# Shaping a nanobody against a DUF4440 protein

Our target is a DUF4440 domain-containing protein from Pseudomonadota: MSDVSFEAVTREIRRRSDNFASFFRAGDAAGLVADYYVDEPQMSAPDMPLLTSRAAITGLFEELMKGFSACDLTQHDVRVSGERAYELGIAIVTPKDASAPKVDCRYVIVWRKAADGWRVELDFFAFGKLI

Here is the starting nanobody, numbered sequentially along its chain: QVQLQESGGGLVQAGGSLRLSCAASEHPGFIFYLGWFRQAPGKEREFVAAISWFGGSTYYADSVKGRFTISRDNAKRTQYLQMSSLKPEDTAVYYCAASRRLLPSYGPEDYDYWGQGTQVTVSS

Modelled complex:
């Protein structure tokens, strides 16, 4: 892949991650999922069965947004191979209760190039620091 | 490993009030929901109430809405069930429970840690 193609993909992926954070702050779970995920996504959340639909993932974010005001993503590494990309990163989830500590998450996600741009097809996250 | 211990059960007259407490020894991981279940003789264990650890959102079975209040004190690792306007139908063993799931759960199969139970008896 040329440096220009890699830069274009990583710039689009960064924009999607920034949109994710903005939708989360707005409390807009449906908008978040519509912008970030493919039509048939999968998510492995800690201690839960695999979520296999936009509706199920939307429900998870709706519940999280009741207790948390922000979820900010930091990309540690991104690898692009054809119409797939792999992202290793950090999510910091901020409770609405300012006295409660932020929650560290680490994740790996797989992006797929869909007809209308790059979207997440597999989302796997765990609690704890990446680094 | 986390251990849960209920207290505050006993005998109370119909219309009365009772407060149950549940203390945790430690939390071996992330706990997102605290809950109460109850089991009357010959019945299945049924959901009573749940509270989210981080947001404080509360969830109640229809049979107890308006009469029971769940709360928690995270610093003390303790959850509470305030029961008011008690009816003989509320007679049961009450169990506290904790769940690692990120969504509210209403079935006992979705709770990871359980107390041993405390008897509540409501006389007419």
């Amino acid at each position: 892949m040329s440096d220009v193609s890699f830069e274009a993909v990583t710039r689009e992926i960064r924009r999607r991650s920034d949109n994710f954070a903005s939708f989360f702050r707005a409390g807009d779970a449906a908008g978040l999922v519509a912008d970030y995920y493919v039509d048939e996504p999968q998510m492995s959340a800690p201690d839960m069965p695999l979520l296999t639909s936009r509706a199920a993932i939307t429900g998870l974010f709706e519940e999280l947004m009741k207790g948390f005001s922000a979820c900010d993503l930091t990309q540690h590494d991104v690898r692009v191979s054809g119409e797939r990309a792999y992202e290793l990163g950090i999510a910091i989830v901020t409770p609405k209760d300012a006295s409660a500590p932020k929650v560290d998450c680490r994740y790996v996600i797989v992006w797929r190039k869909a007809a209308d741009g790059w979207r997440v097809e597999l989302d796997f996250f765990a609690f704890g620091k990446l680094i | 490993q986390v251990q849960l211990q209920e207290s505050g059960g006993g005998l109370v007259q119909a219309g009365g009030s009772l407060r149950l407490s549940c203390a945790a020894s430690e939390h071996p991981g992330f706990i997102f929901y605290l809950g109460w279940f109850r089991q009357a003789p010959g019945k299945e264990r049924e959901f009573v109430a749940a509270i989210s650890w981080f947001g404080g959102s509360t969830y109640y079975a229809d049979s107890v809405k308006g009469r029971f209040t769940i709360s928690r004190d995270n610093a003390k690792r303790t959850q509470y069930l305030q029961m008011s306007s008690l009816k003989p139908e509320d007679t049961a063993v009450y169990y506290c429970a904790a769940s690692r799931r990120l969504l509210p759960s209403y079935g006992p199969e979705d709770y990871d840690y359980w107390g041993q139970g405390t008897q509540v008896t409501v006389s007419s």

Every structure and binding outcome here comes from prediction, and none has been measured.

## Design 1

Following Tyr59 to Lys and Leu102 to Lys in the binder, the complex is predicted to be far less stable. Tyr59, in CDR2, normally hydrogen-bonds to target Glu63 and Lys66, while Leu102, in CDR3, nestles against target Met48, Leu60 and Phe125. The variant cannot be placed reliably, but burying a charge in that greasy patch is probably costly. The starting nanobody remains our template, the best design so far.

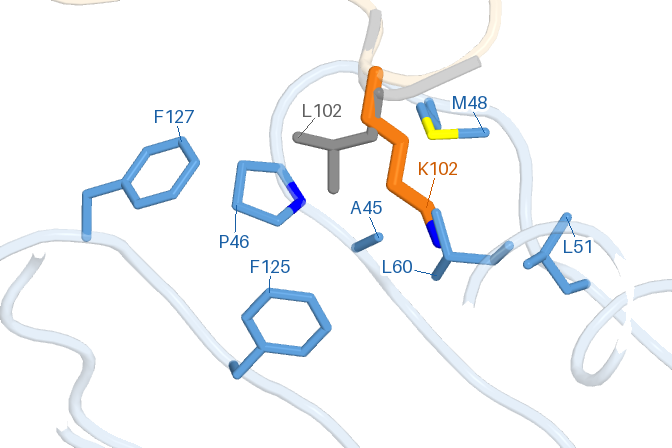
Leu102 to Lys, overlaid on the template's pose, with the old side chain gray, the new one orange and target residues, including Met48, Leu60 and Phe125, blue. Throughout, dashed lines are the polar contacts of just the one model drawn; a bond that most other predictions lack is treated as absent in the text.

## Design 2

Now take Tyr33 to Arg and Pro104 to Thr. The predicted consequence for binding is a large loss. In the template, both residues rest against target Glu63, and Tyr33, from CDR1, hydrogen-bonds to it. You might expect arginine to suit a glutamate, yet no trustworthy arrangement emerges. Perhaps shape matters more here than opposite charge.

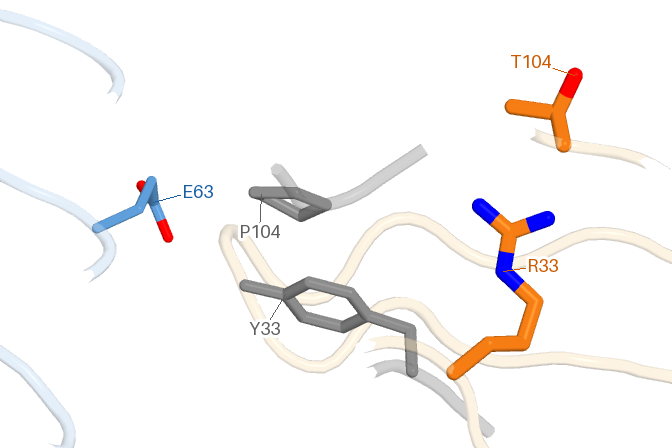
Tyr33 to Arg and Pro104 to Thr, beside target Glu63.

## Design 3

Once Arg101 to Met and Leu103 to Phe enter CDR3, the nanobody is predicted to bind more weakly. The template's Arg101 only grazes the target loop from Asp47 to Pro49, whereas its Leu103 fits against target Met48, Leu60 and Glu63. The new contacts are uncertain. A rigid ring may crowd the leucine's space, though losing the arginine could also matter.

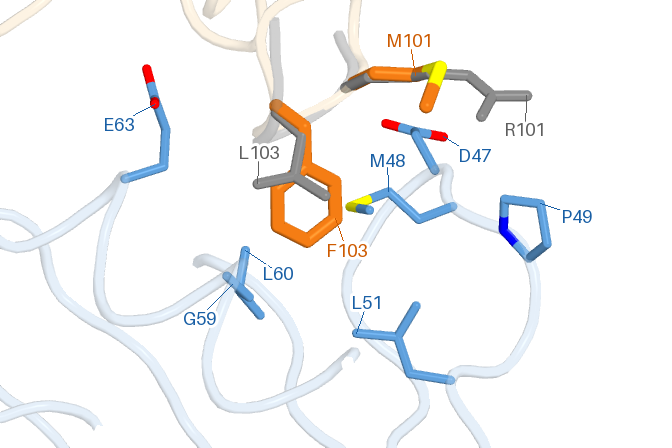
Arg101 to Met and Leu103 to Phe, overlaid on the template's pose near target Asp47, Met48 and Leu60.

## Design 4

With Phe30 to Leu and Phe32 to Trp, the modelled complex is less stable. Both original CDR1 rings lean on Phe127, in a target strand. We have no dependable picture of their replacements, but shrinking one and enlarging the other plausibly spoils that aromatic fit.

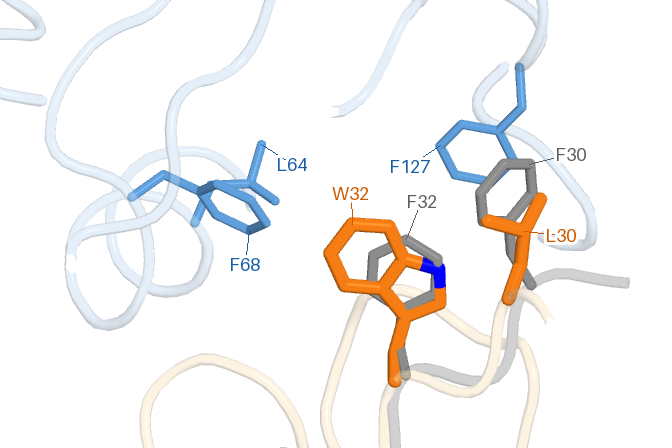
Phe30 to Leu and Phe32 to Trp, with target Leu64, Phe68 and Phe127.

## Design 5

For Trp53 to Val and Phe54 to Tyr, in CDR2, the computed effect on binding is a gain. Position 53 makes no lasting target contact either way. Phe54 touches target Phe68 and Val103, while Tyr54 lies against target Gly67, Phe68 and Pro95. Elsewhere, binder Arg101 gains a hydrogen bond to the backbone of target Asp47.

A ring with a polar tip may suit this junction of helix and loop, although we cannot separate the two substitutions. Both enter the template.

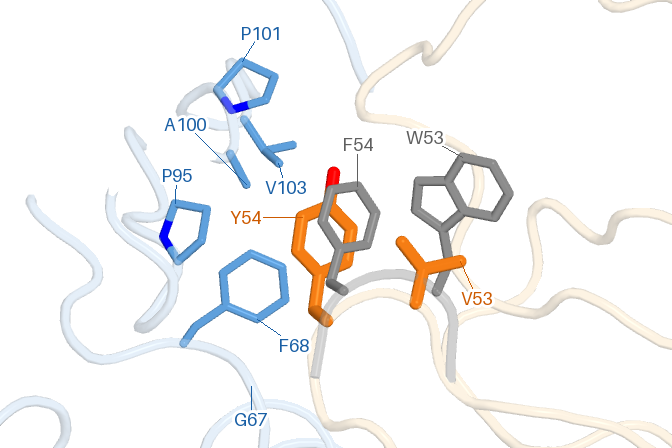
Trp53 to Val and Phe54 to Tyr, with target Gly67, Phe68, Pro95 and Val103.

## Design 6

Introduce Phe32 to Tyr and Pro104 to Leu, and we get a much weaker predicted binder. The template's Phe32 sits against target Phe68 and Phe127, and its Pro104 against target Glu63. The variant's position is unresolved. A hydroxyl may be unwelcome among those rings, and removing proline may loosen CDR3.

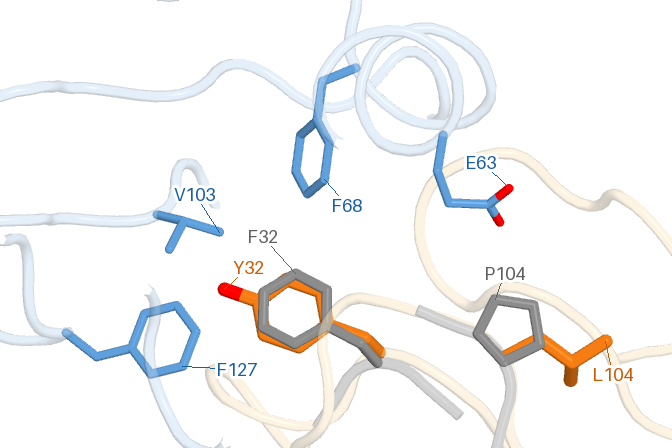
Phe32 to Tyr and Pro104 to Leu, with target Glu63, Phe68 and Phe127.

## Design 7

After Phe32 to Leu and Arg101 to Tyr, the complex is expected to be far less stable. We give up the ring that meets target Phe68 and Phe127, along with the arginine that touches target Met48 and bonds to the backbone of Asp47. Either loss could hurt, and the model is too uncertain to show what replaces them.

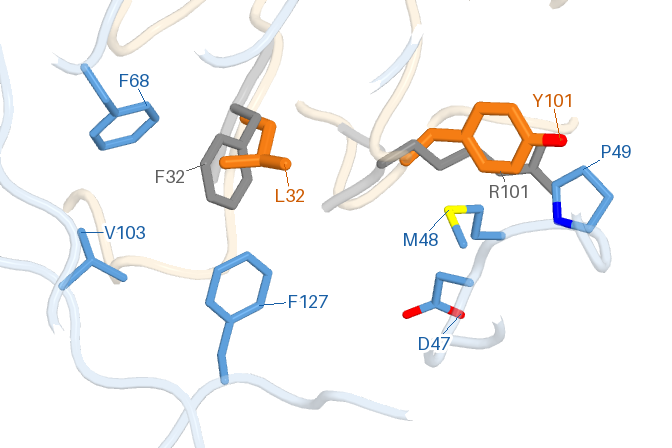
Phe32 to Leu and Arg101 to Tyr, with target Asp47, Met48, Phe68 and Phe127.

## Design 8

Pro28 to Ile and Phe30 to Tyr, both in CDR1, bring a predicted gain in binding. Neither residue at position 28 holds a steady contact. Tyr30 keeps the contact with target Phe127 and adds target Val103, while binder Leu102 picks up target Leu64. Broader hydrophobic coverage may explain the gain, but replacing the proline could also let the loop settle differently. We carry both substitutions forward.

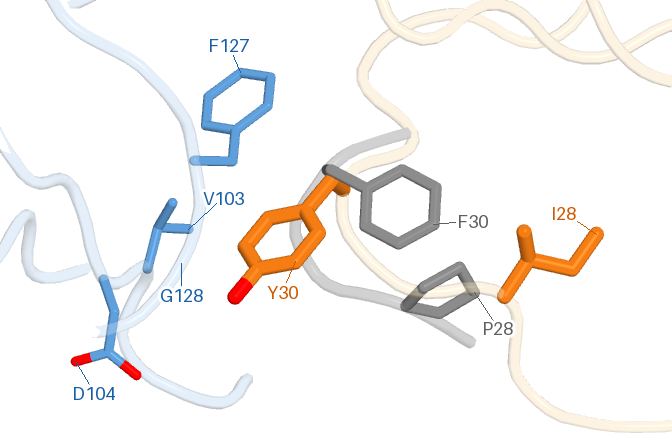
Pro28 to Ile and Phe30 to Tyr, with target Val103 and Phe127.

## Design 9

Once Tyr33 to Leu and Arg101 to Leu are in place, predicted binding is far weaker. The template's Tyr33 hydrogen-bonds to target Glu63, and its Arg101 to the backbone of target Asp47. Leucine's side chain cannot make such bonds, which offers a likely explanation, though we lack a reliable structure to check it.

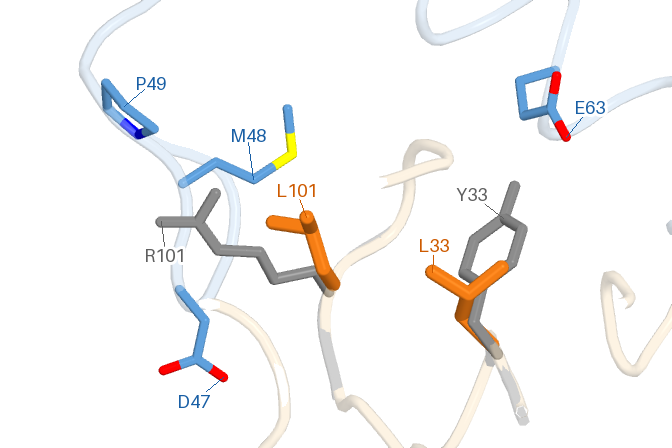
Tyr33 to Leu and Arg101 to Leu, with target Asp47, Met48 and Glu63.

## Design 10

Following Tyr54 to Phe and Gly55 to Lys, the computed stability of the complex falls sharply. Tyr54 covers target Gly67, Phe68 and Pro95, and Gly55 just brushes target Lys66 and Gly67. No clear binding mode emerges. Since the starting nanobody accommodates Phe54, we might suspect the lysine, which could crowd the target helix or strain the CDR2 turn.

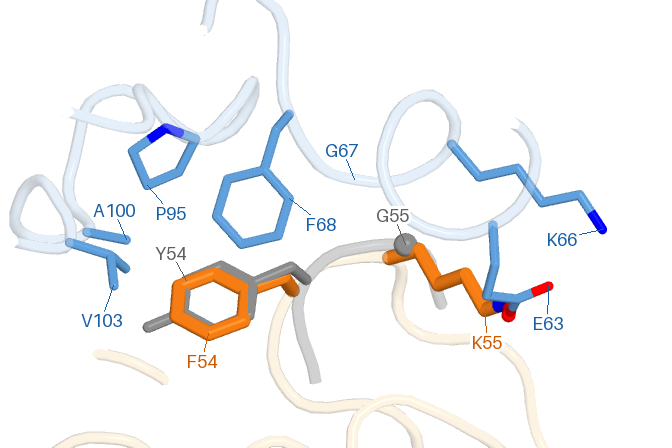
Tyr54 to Phe and Gly55 to Lys, with target Lys66, Gly67, Phe68 and Pro95.

## Design 11

Consider Ser52 to Ala and Tyr106 to Asp. Their predicted effect on complex formation is a gain. Ser52, in CDR2, has only a glancing contact with target Glu63, and Ala52 has no persistent one. Position 106, in CDR3, engages the target steadily in neither form. The contacts therefore don't explain this result. Both substitutions join the template.

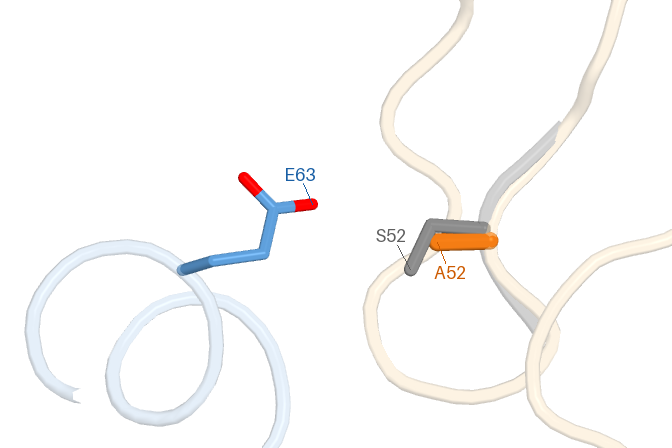
Ser52 to Ala, shown with target Glu63.

## Design 12

With Tyr30 to Lys and Pro104 to Arg introduced, the nanobody is expected to bind much more weakly. Lys30 still reaches target Phe127 but loses target Val103, and Arg104 fails to keep proline's contact with target Glu63. Binder Tyr54 now touches target Val103, apparently without making up the difference. Flexible, charged chains seem poor stand-ins for these rings.

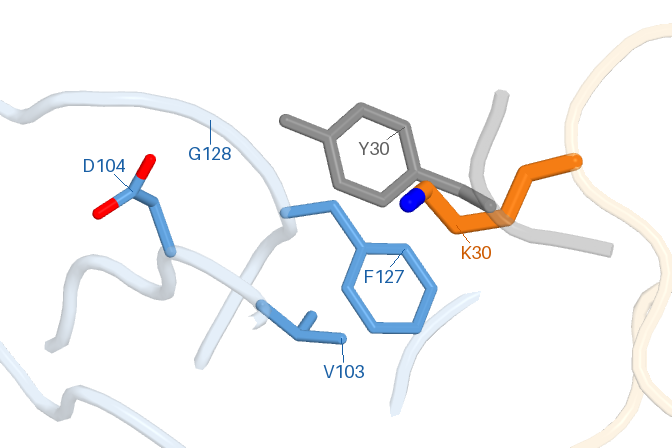
Tyr30 to Lys, with target Val103 and Phe127.

## Design 13

After Gly55 to Phe and Arg100 to Lys, the modelled complex is far less stable. The template's Arg100, in CDR3, forms a salt bridge with target Asp47. Lysine keeps the charge but lacks arginine's broad, forked tip. Phenylalanine, meanwhile, adds bulk where glycine skims target Lys66 and Gly67. Without a credible placement, either substitution could be responsible.

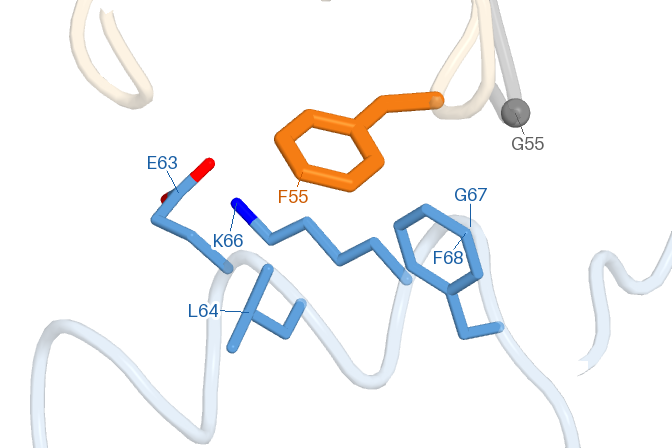
Gly55 to Phe, with target Lys66, Gly67 and Phe68.

## Design 14

Tyr30 to Trp and Tyr33 to Arg produce a large loss in predicted binding. Tryptophan may be too big for tyrosine's place against target Val103 and Phe127, and arginine again replaces the ring that meets target Glu63. The new geometry is uncertain. Both designs containing Arg33 fare very poorly, although neither tests it alone.

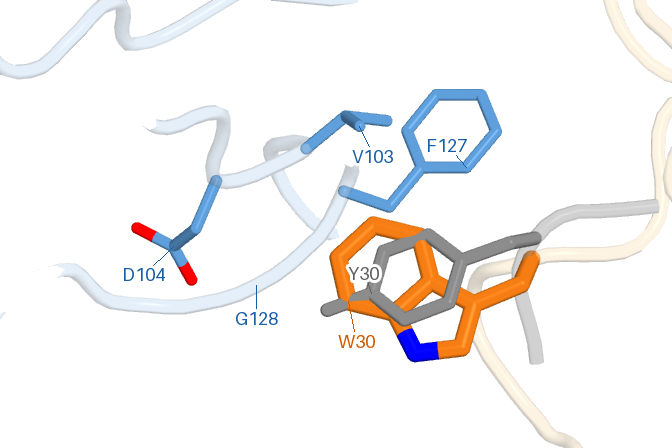
Tyr30 to Trp, with target Val103 and Phe127.

## Design 15

Once Tyr54 to Leu and Gly55 to Leu are made, we have a far weaker predicted binder, with no well-defined position on the target. Leucine lacks the flat face that Tyr54 offers target Gly67, Phe68 and Pro95. And charged, aromatic and aliphatic replacements for Gly55 have now all accompanied large losses, suggesting that its small size or backbone freedom matters.

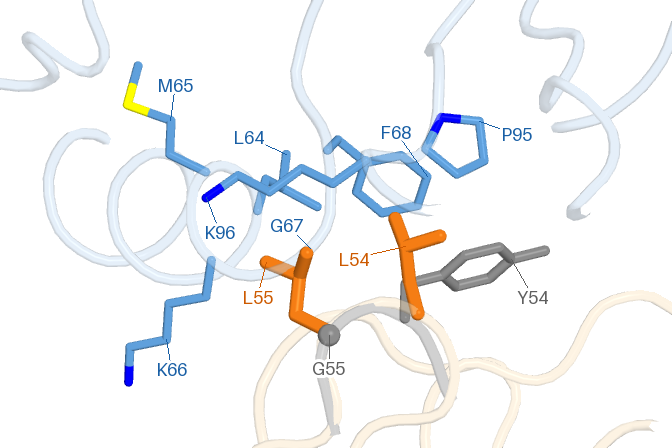
Tyr54 to Leu and Gly55 to Leu, overlaid on the template's pose near target Lys66, Gly67, Phe68 and Pro95.

## Design 16

Following Tyr33 to Phe and Arg100 to Thr, the complex is predicted to be less stable. Phe33 still rests against target Glu63 but, lacking the hydroxyl, loses the hydrogen bond. Thr100 hydrogen-bonds to target Asp47 in place of the salt bridge. Both acids keep a partner, but each is probably held less well.

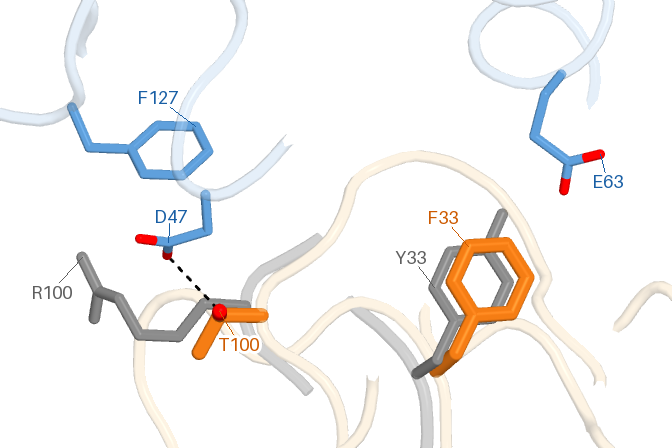
Tyr33 to Phe and Arg100 to Thr, with target Asp47 and Glu63.

## What this target wants

The best overall is design 11, predicted to bind far better than the start. It carries Pro28 to Ile, Phe30 to Tyr, Ser52 to Ala, Trp53 to Val, Phe54 to Tyr and Tyr106 to Asp.

Here is its sequence: QVQLQESGGGLVQAGGSLRLSCAASEHIGYIFYLGWFRQAPGKEREFVAAIAVYGGSTYYADSVKGRFTISRDNAKRTQYLQMSSLKPEDTAVYYCAASRRLLPSDGPEDYDYWGQGTQVTVSS

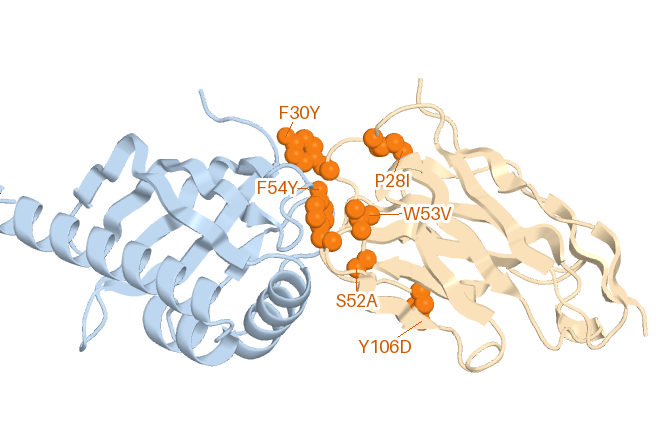
The whole final complex, with the target pale blue, the binder pale orange and side chains that differ from the start as orange spheres.

This interface is modelled with confidence, though substitutions always come in pairs, so lessons about single positions remain inferences.

For the target's hydrophobic surface, the predictions favor rings and leucines. Binder Tyr30 and Phe32 cover target Val103 and Phe127, and binder Tyr54 covers target Gly67, Phe68 and Pro95. The binder's Leu102 and Leu103 together meet target Met48, Leu60, Leu64 and Phe125.

Around the target's acids, they favor specific partners. Target Glu63 takes hydrogen bonds from binder Tyr33 and Tyr59, with binder Pro104 alongside. Target Asp47 takes a salt bridge from binder Arg100 and, through its backbone, a hydrogen bond from binder Arg101.

The predictions argue against putting charges on the hydrophobic patch, resizing the rings, replacing those polar partners or binder Pro104, and adding bulk at binder Gly55. They favor keeping that core, using tyrosine at binder positions 30 and 54, and exploring nearby positions that make little direct contact.